Engineer: The target is a carboxymuconolactone decarboxylase family protein.

Target sequence: MNSETLELVALAASVAGHCQPCFLHHLGKARELGISDEDIRKAVSIANRISGVGDQRMAEFVDQVLGDSTIKVL

Starting minibinder: MSEEDFRTIMRIARHPAGHSTGQFARRLAADGYDLRDEDVRRTTRQHLAAQLRKIVLIIVEVLEAAGLREDARELARRAL

Predicted complex (target, then binder):
């Protein structure tokens, strides 16, 4: 697998993990490899969209928990 | 996809902030969670597994967007 693909993977993972230092590190490597900002934004968009599915699932979980008093609290 | 590529991708997926069990456990303890409580530990493990699955799903789609459909399919088969 080429380095360009691995840096795009790492940029997307950095977004999903909310790691600003990770993102800046891999952005530097991506630019050294000549990866376009357009391709970086595509990888970021994938990460943001899938993370948004998780937000929707969390909202559904909240509704379920508040509607069922038998669920153990922590 | 080679075994080396798979290991590299899984290392990338596990490395970013929020996936170290130790770091997350320390943050929970600082916030007052009782890490001796089995329910706290179980839900913590479930949370971390779900976060890893999310990042693997993102990586599968990034590989597809890069035209690496076979690698994406193999990653999904092995890691999901």
């Amino acid at each position: 697998m080429n380095s360009e693909t691995l840096e795009l993977v790492a940029l997307a993972a950095s977004v999903a993990g909310h790691c600003q230092p990770c993102f800046l590190h891999h952005l530097g490597k991506a630019r050294e490899l000549g990866i376009s900002d357009e391709d970086i934004r595509k990888a970021v968009s994938i990460a943001n969209r899938i993370s948004g599915v998780g937000d929707q699932r969390m909202a559904e979980f909240v509704d379920q928990v508040l509607g069922d008093s038998t669920i153990k609290v922590l | 996809m080679s075994e080396e590529d798979f290991r590299t991708i899984m290392r990338i997926a596990r490395h970013p902030a929020g996936h170290s069990t130790g770091q997350f456990a320390r943050r929970l303890a600082a916030d007052g969670y009782d890490l001796r409580d089995e329910d706290v530990r179980r839900t913590t493990r479930q949370h971390l597994a779900a976060q890893l699955r999310k990042i693997v799903l993102i990586i599968v789609e990034v590989l597809e967007a890069a035209g690496l459909r076979e690698d994406a399919r193999e990653l999904a088969r092995r890691a999901l």

Analyst: The structures and effects here all come from a structure prediction model, with no binding measured.

Engineer: What does A17→R in the binder's first helix do?

Analyst: Predicted binding is essentially unchanged. Alanine only grazes target G17 and C19, and arginine finds no lasting partner. The starting design remains the running best.

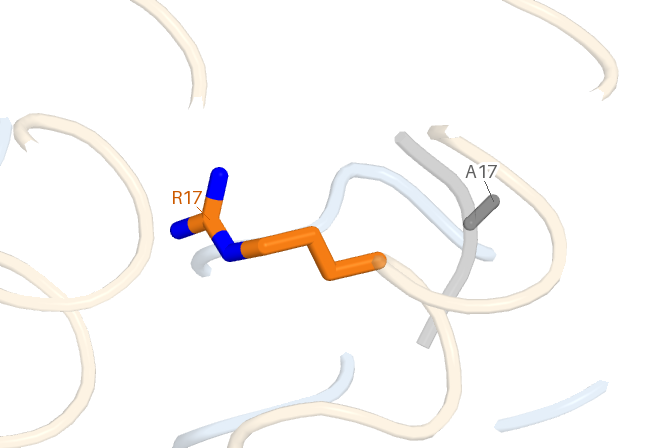
A17→R, with the old side chain gray and the new one orange; target residues, blue in other close-ups, are too distant to draw. These views use one predicted model apiece and draw its polar contacts as dashes; the description keeps to bonds found in a majority of the models.

Engineer: How about I12→F in helix 1 with K54→F in helix 2?

Analyst: Predicted affinity stays about level. Binder position 12 keeps target A10 but trades V9 for H26. Position 54 gives up a hydrogen bond to the target's A16 backbone to lie against I50, V53 and G54. Gains may offset losses, and neither change is kept.

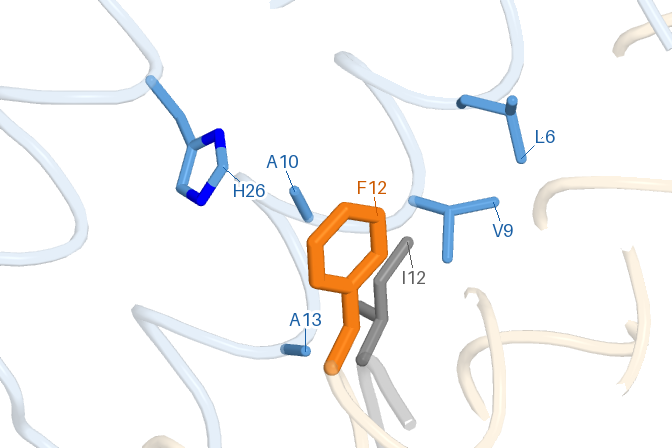
I12→F beside target L6, V9, A10, A13 and H26.

Engineer: And reversing a charge in helix 2, D39→R?

Analyst: Predicted binding is stronger, making this the running best. The aspartate has a salt bridge to target K72, while arginine has no stable contact, so the contacts don't explain the gain.

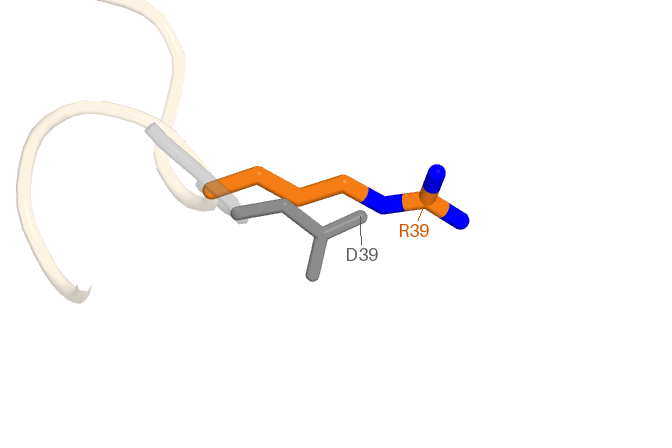
D39→R, with no target residue near enough to show.

Engineer: What about the same swap in helix 1, D31→R?

Analyst: Predicted affinity is higher, and R31 joins R39 in the running best. Neither side chain at 31 steadily touches the target. Overall charge or the binder's own fold could be responsible, though that is inference.

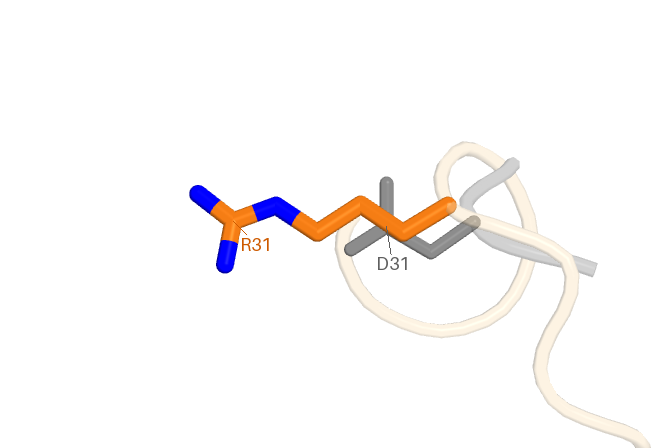
D31→R, with no target residue in drawing range.

Engineer: What happens with P16→G and S20→T, both in helix 1?

Analyst: The modelled interaction gets stronger, and both carry forward. Proline rests on target A13, whereas glycine only brushes A13 and G17. Threonine keeps serine's contact with target G17 and adds a hydrogen bond to H18, which binder Q23 now bonds too. Some contacts go, including binder T8 with target L6 and binder K54 with the A16 backbone. Removing proline may let the helix settle toward target H18, but neither change is tested alone.

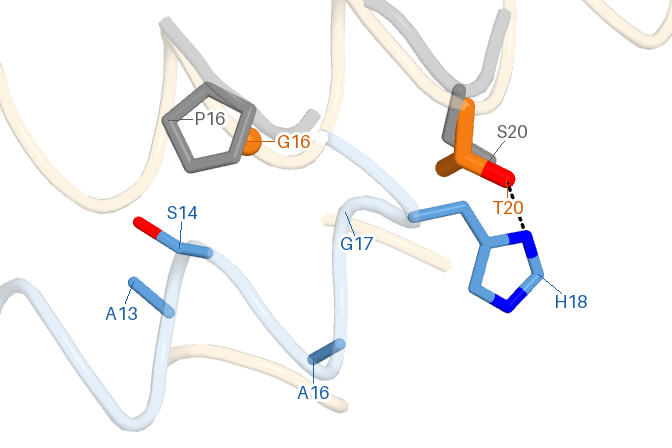
P16→G and S20→T near target A13, S14, A16, G17 and H18.

Engineer: How does I55→W in helix 2 fare with D71→E in helix 3?

Analyst: This mutant is predicted to bind far worse. Tryptophan keeps isoleucine's partners, target A13 and A16, and adds G17, but binder H19 loses its hold on target G17 and C19. Glutamate also drops the aspartate's contact with target M1. The large ring may crowd this patch of small residues, although either change could be at fault.

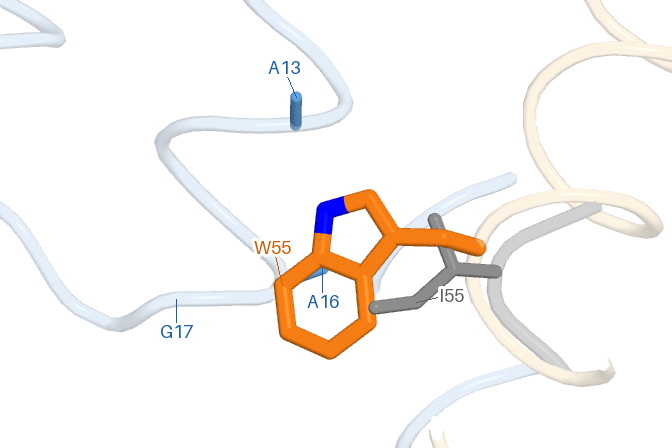
I55→W against target A13, A16 and G17.

Engineer: And I58→L, in helix 2?

Analyst: Predicted binding is weaker, so isoleucine stays. Both side chains sit against target A47 and I50, and leucine even adds A12. Lost partners don't explain it; isoleucine's branching may simply fit better.

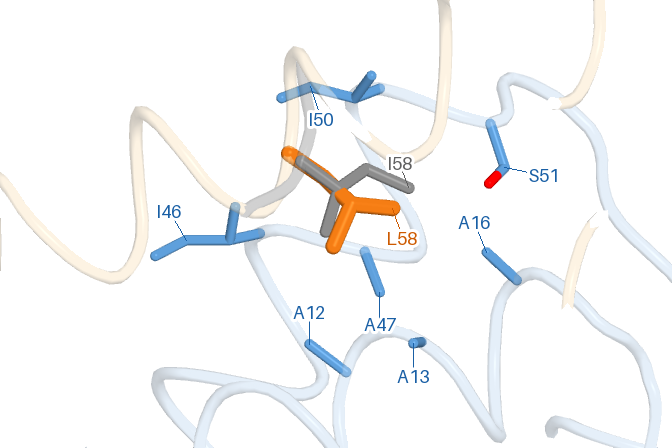
I58→L among target residues including A12, A47 and I50.

Engineer: What do D5→L and T20→Q do in helix 1?

Analyst: Predicted affinity is lower, and both are dropped. Leucine touches target M1 and L6 but cannot make the aspartate's hydrogen bond to the M1 backbone. Glutamine still bonds target H18, and the position gains bonds to the backbone of A16 and G17. The lost bond at M1 is a plausible cause, but the pair leaves that open.

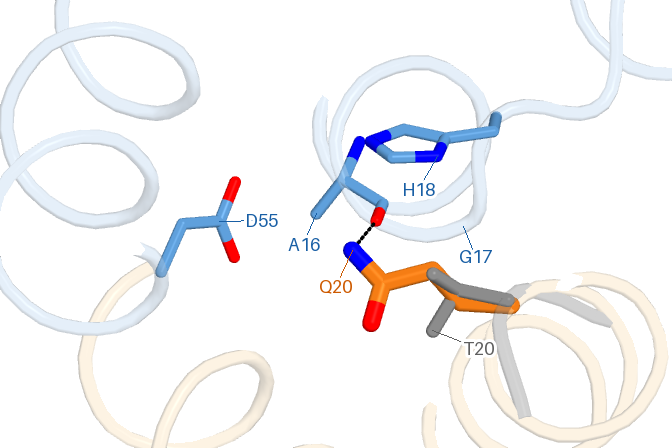
T20→Q with target A16, G17, H18 and D55.

Engineer: How about I12→L, in the same helix?

Analyst: There is little difference in predicted binding, so I12 remains. Leucine holds target A10 and lets go of V9, while binder K54 gains a salt bridge to target D55. Position 12 seems to accept different hydrophobic shapes.

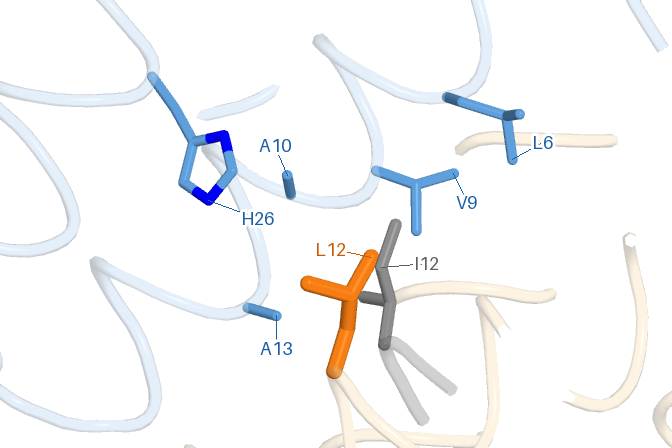
I12→L beside target L6, V9, A10, A13 and H26.

Engineer: What about A65→F, late in helix 2?

Analyst: The modelled interaction is about as strong as before. Alanine just skims target I46, while the ring reaches target D39 and K42. Those charged residues probably offer it little hydrophobic reward.

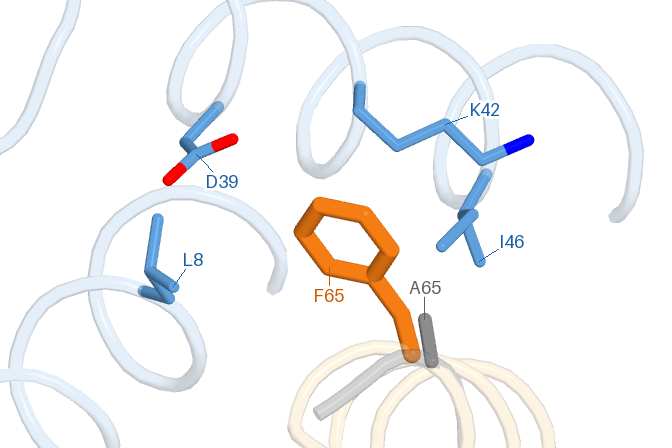
A65→F near target L8, D39, K42 and I46.

Engineer: And an acid there, A65→D?

Analyst: Predicted affinity hardly moves. Aspartate makes glancing contact with target K42 and I46, with no salt bridge to the lysine. The position looks peripheral, and alanine stays.

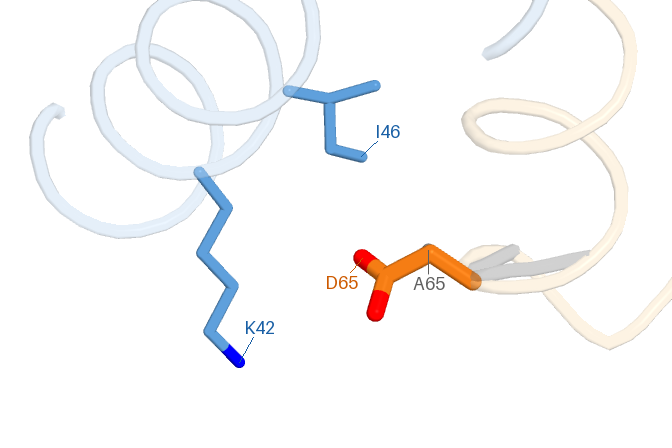
A65→D next to target K42 and I46.

Engineer: What does M1→D do at the binder's N-terminus?

Analyst: It is predicted to bind about equally well and isn't kept. The binder's methionine only brushes the target's own M1, so there seems little to lose when aspartate makes no lasting contact.

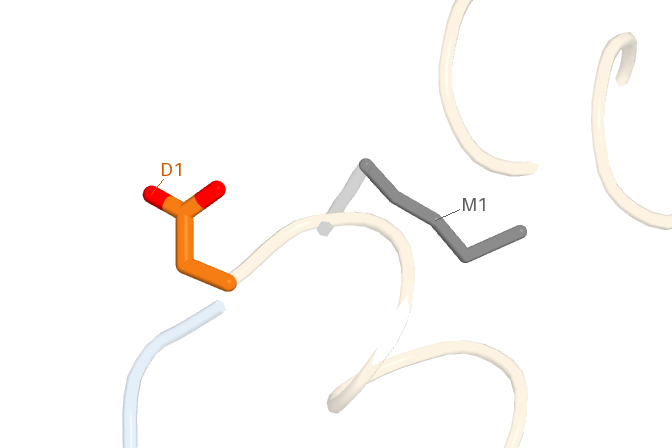
Binder M1→D, with no target residue close enough to appear.

Engineer: How about T20→A in helix 1 with V56→I in helix 2?

Analyst: Predicted binding is much the same, and the running best stands. Alanine loses the hydrogen bond to target H18 but stays against G17, bonding backbone to backbone, while binder Q23 leans on H18. Neither residue at 56 engages the target. Threonine's hydroxyl appears dispensable, at least in this pairing.

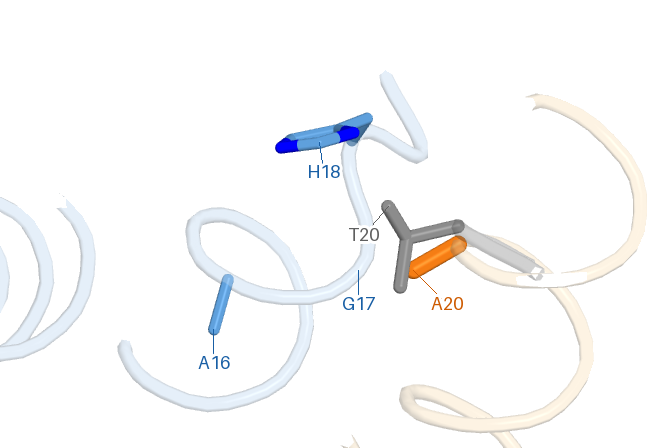
T20→A beside target A16, G17 and H18.

Engineer: And D5→R with H19→M, both in helix 1?

Analyst: Predicted binding is sharply reduced. In the running best, D5 bonds the backbone of target M1, and H19 bonds that of target G17 while touching C19. The mutant cannot be placed reliably, so its contacts are unknown. Disturbing both polar attachments may be too much, but the blame can't be divided.

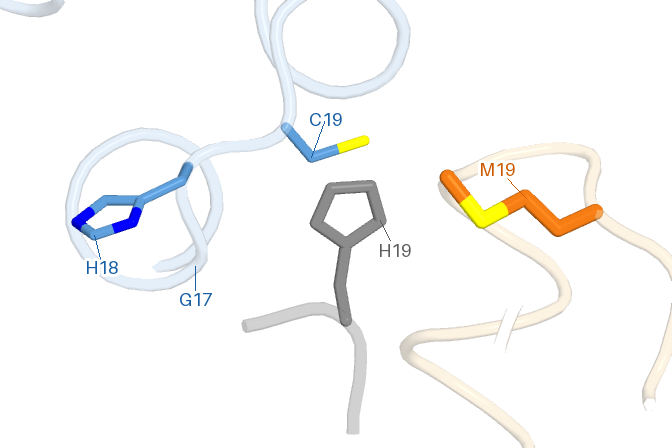
H19→M overlaid on the earlier design's pose, with target G17, H18 and C19.

Engineer: What about T20→H by itself?

Analyst: Predicted affinity is similar, so threonine remains. Histidine lies against target G17 and H18, with a backbone bond to G17 replacing the hydrogen bond to H18. Such a bond needs no particular side chain, which may explain the tolerance.

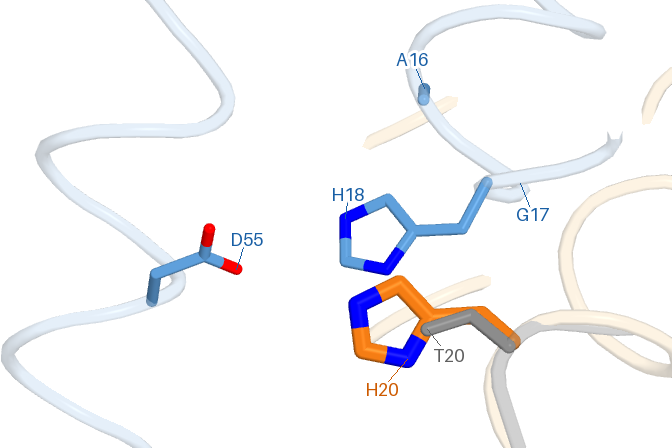
T20→H with target A16, G17, H18 and D55.

Engineer: And its neighbour, H19→W?

Analyst: The modelled interaction holds roughly steady, and the change isn't adopted. Tryptophan keeps target C19, adds P21, and bonds the backbone of H18 instead of G17, while binder Q23 loses a bond to H18. This target loop apparently has room for a larger ring that can still donate a hydrogen bond.

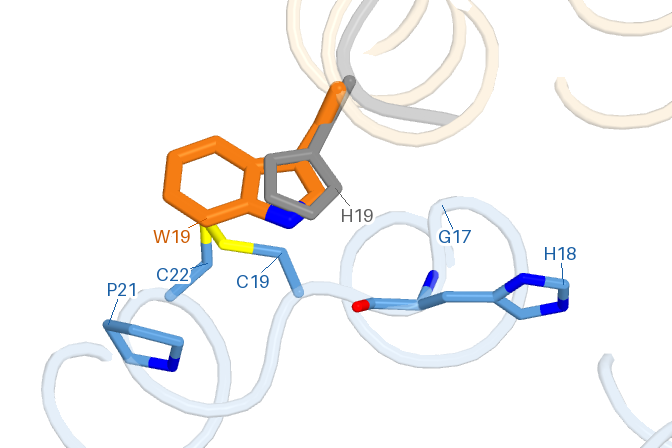
H19→W against target G17, H18, C19, P21 and C22.

Engineer: How does I9→L in helix 1 fare?

Analyst: Predicted binding is effectively unchanged, leaving I9 in place. Leucine retains target M1 and adds V9, while binder I12 slips off target A10. It looks like an even exchange of hydrophobic contacts.

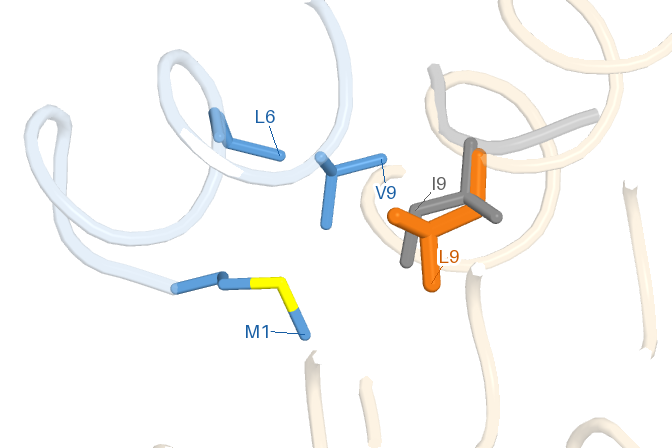
I9→L near target M1, L6 and V9.

Engineer: What about I59→R in helix 2?

Analyst: Predicted affinity is far lower. Isoleucine rests on target V9, and the arginine mutant has no trustworthy bound arrangement. A long, charged side chain probably cannot be accommodated on that nonpolar surface.

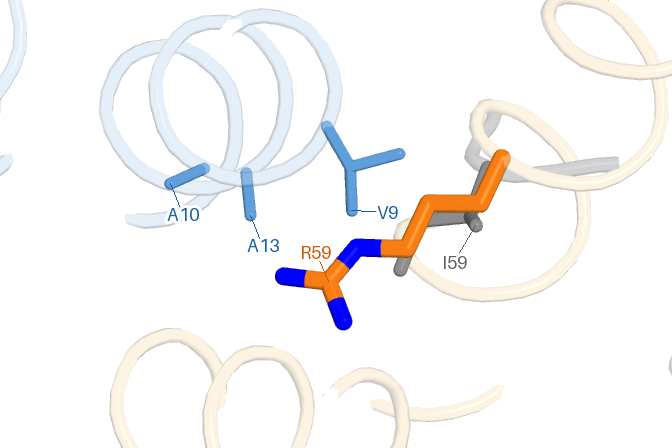
I59→R overlaid on the earlier design's pose, with target V9, A10 and A13.

Engineer: Which design ranks highest overall?

Analyst: The one carrying P16→G, S20→T, D31→R and D39→R, which is predicted to bind far better than the start, with a confidently modelled interface.

Its sequence: MSEEDFRTIMRIARHGAGHTTGQFARRLAARGYDLRDERVRRTTRQHLAAQLRKIVLIIVEVLEAAGLREDARELARRAL

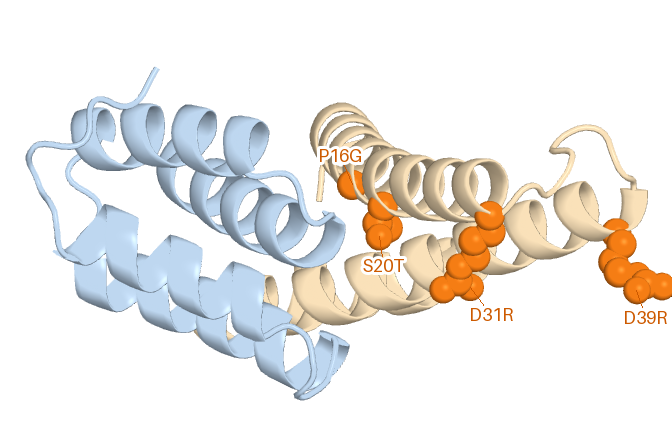
The whole final complex, target pale blue and binder pale orange, with side chains that differ from the start as orange spheres.

Engineer: So what does this target want from a binder?

Analyst: The predictions favor branched hydrophobic side chains along binder helix 2: I55 on target A13 and A16, I58 on A47 and I50, I59 on V9, and V62 on L8, V9 and I46. Beside them, binder E61 forms a salt bridge with target R49. Binder I9, L63, L68 and D71 gather around target M1, whose backbone bonds to binder D5, and a hydrophobic residue at binder position 12 covers target A10.

At the target's G17 to C19 stretch, they favor hydrogen bonding from binder H19, T20 and Q23, with glycine at 16 and some latitude at 19 and 20. Arginine is preferred to aspartate at binder 31 and 39 despite making no steady contact, while binder positions 1, 17 and 65 are indifferent to the changes tried.

The predictions argue against arginine at 59 and even leucine at 58. Tryptophan at 55 and replacing D5 also look risky, though that evidence comes only from paired changes.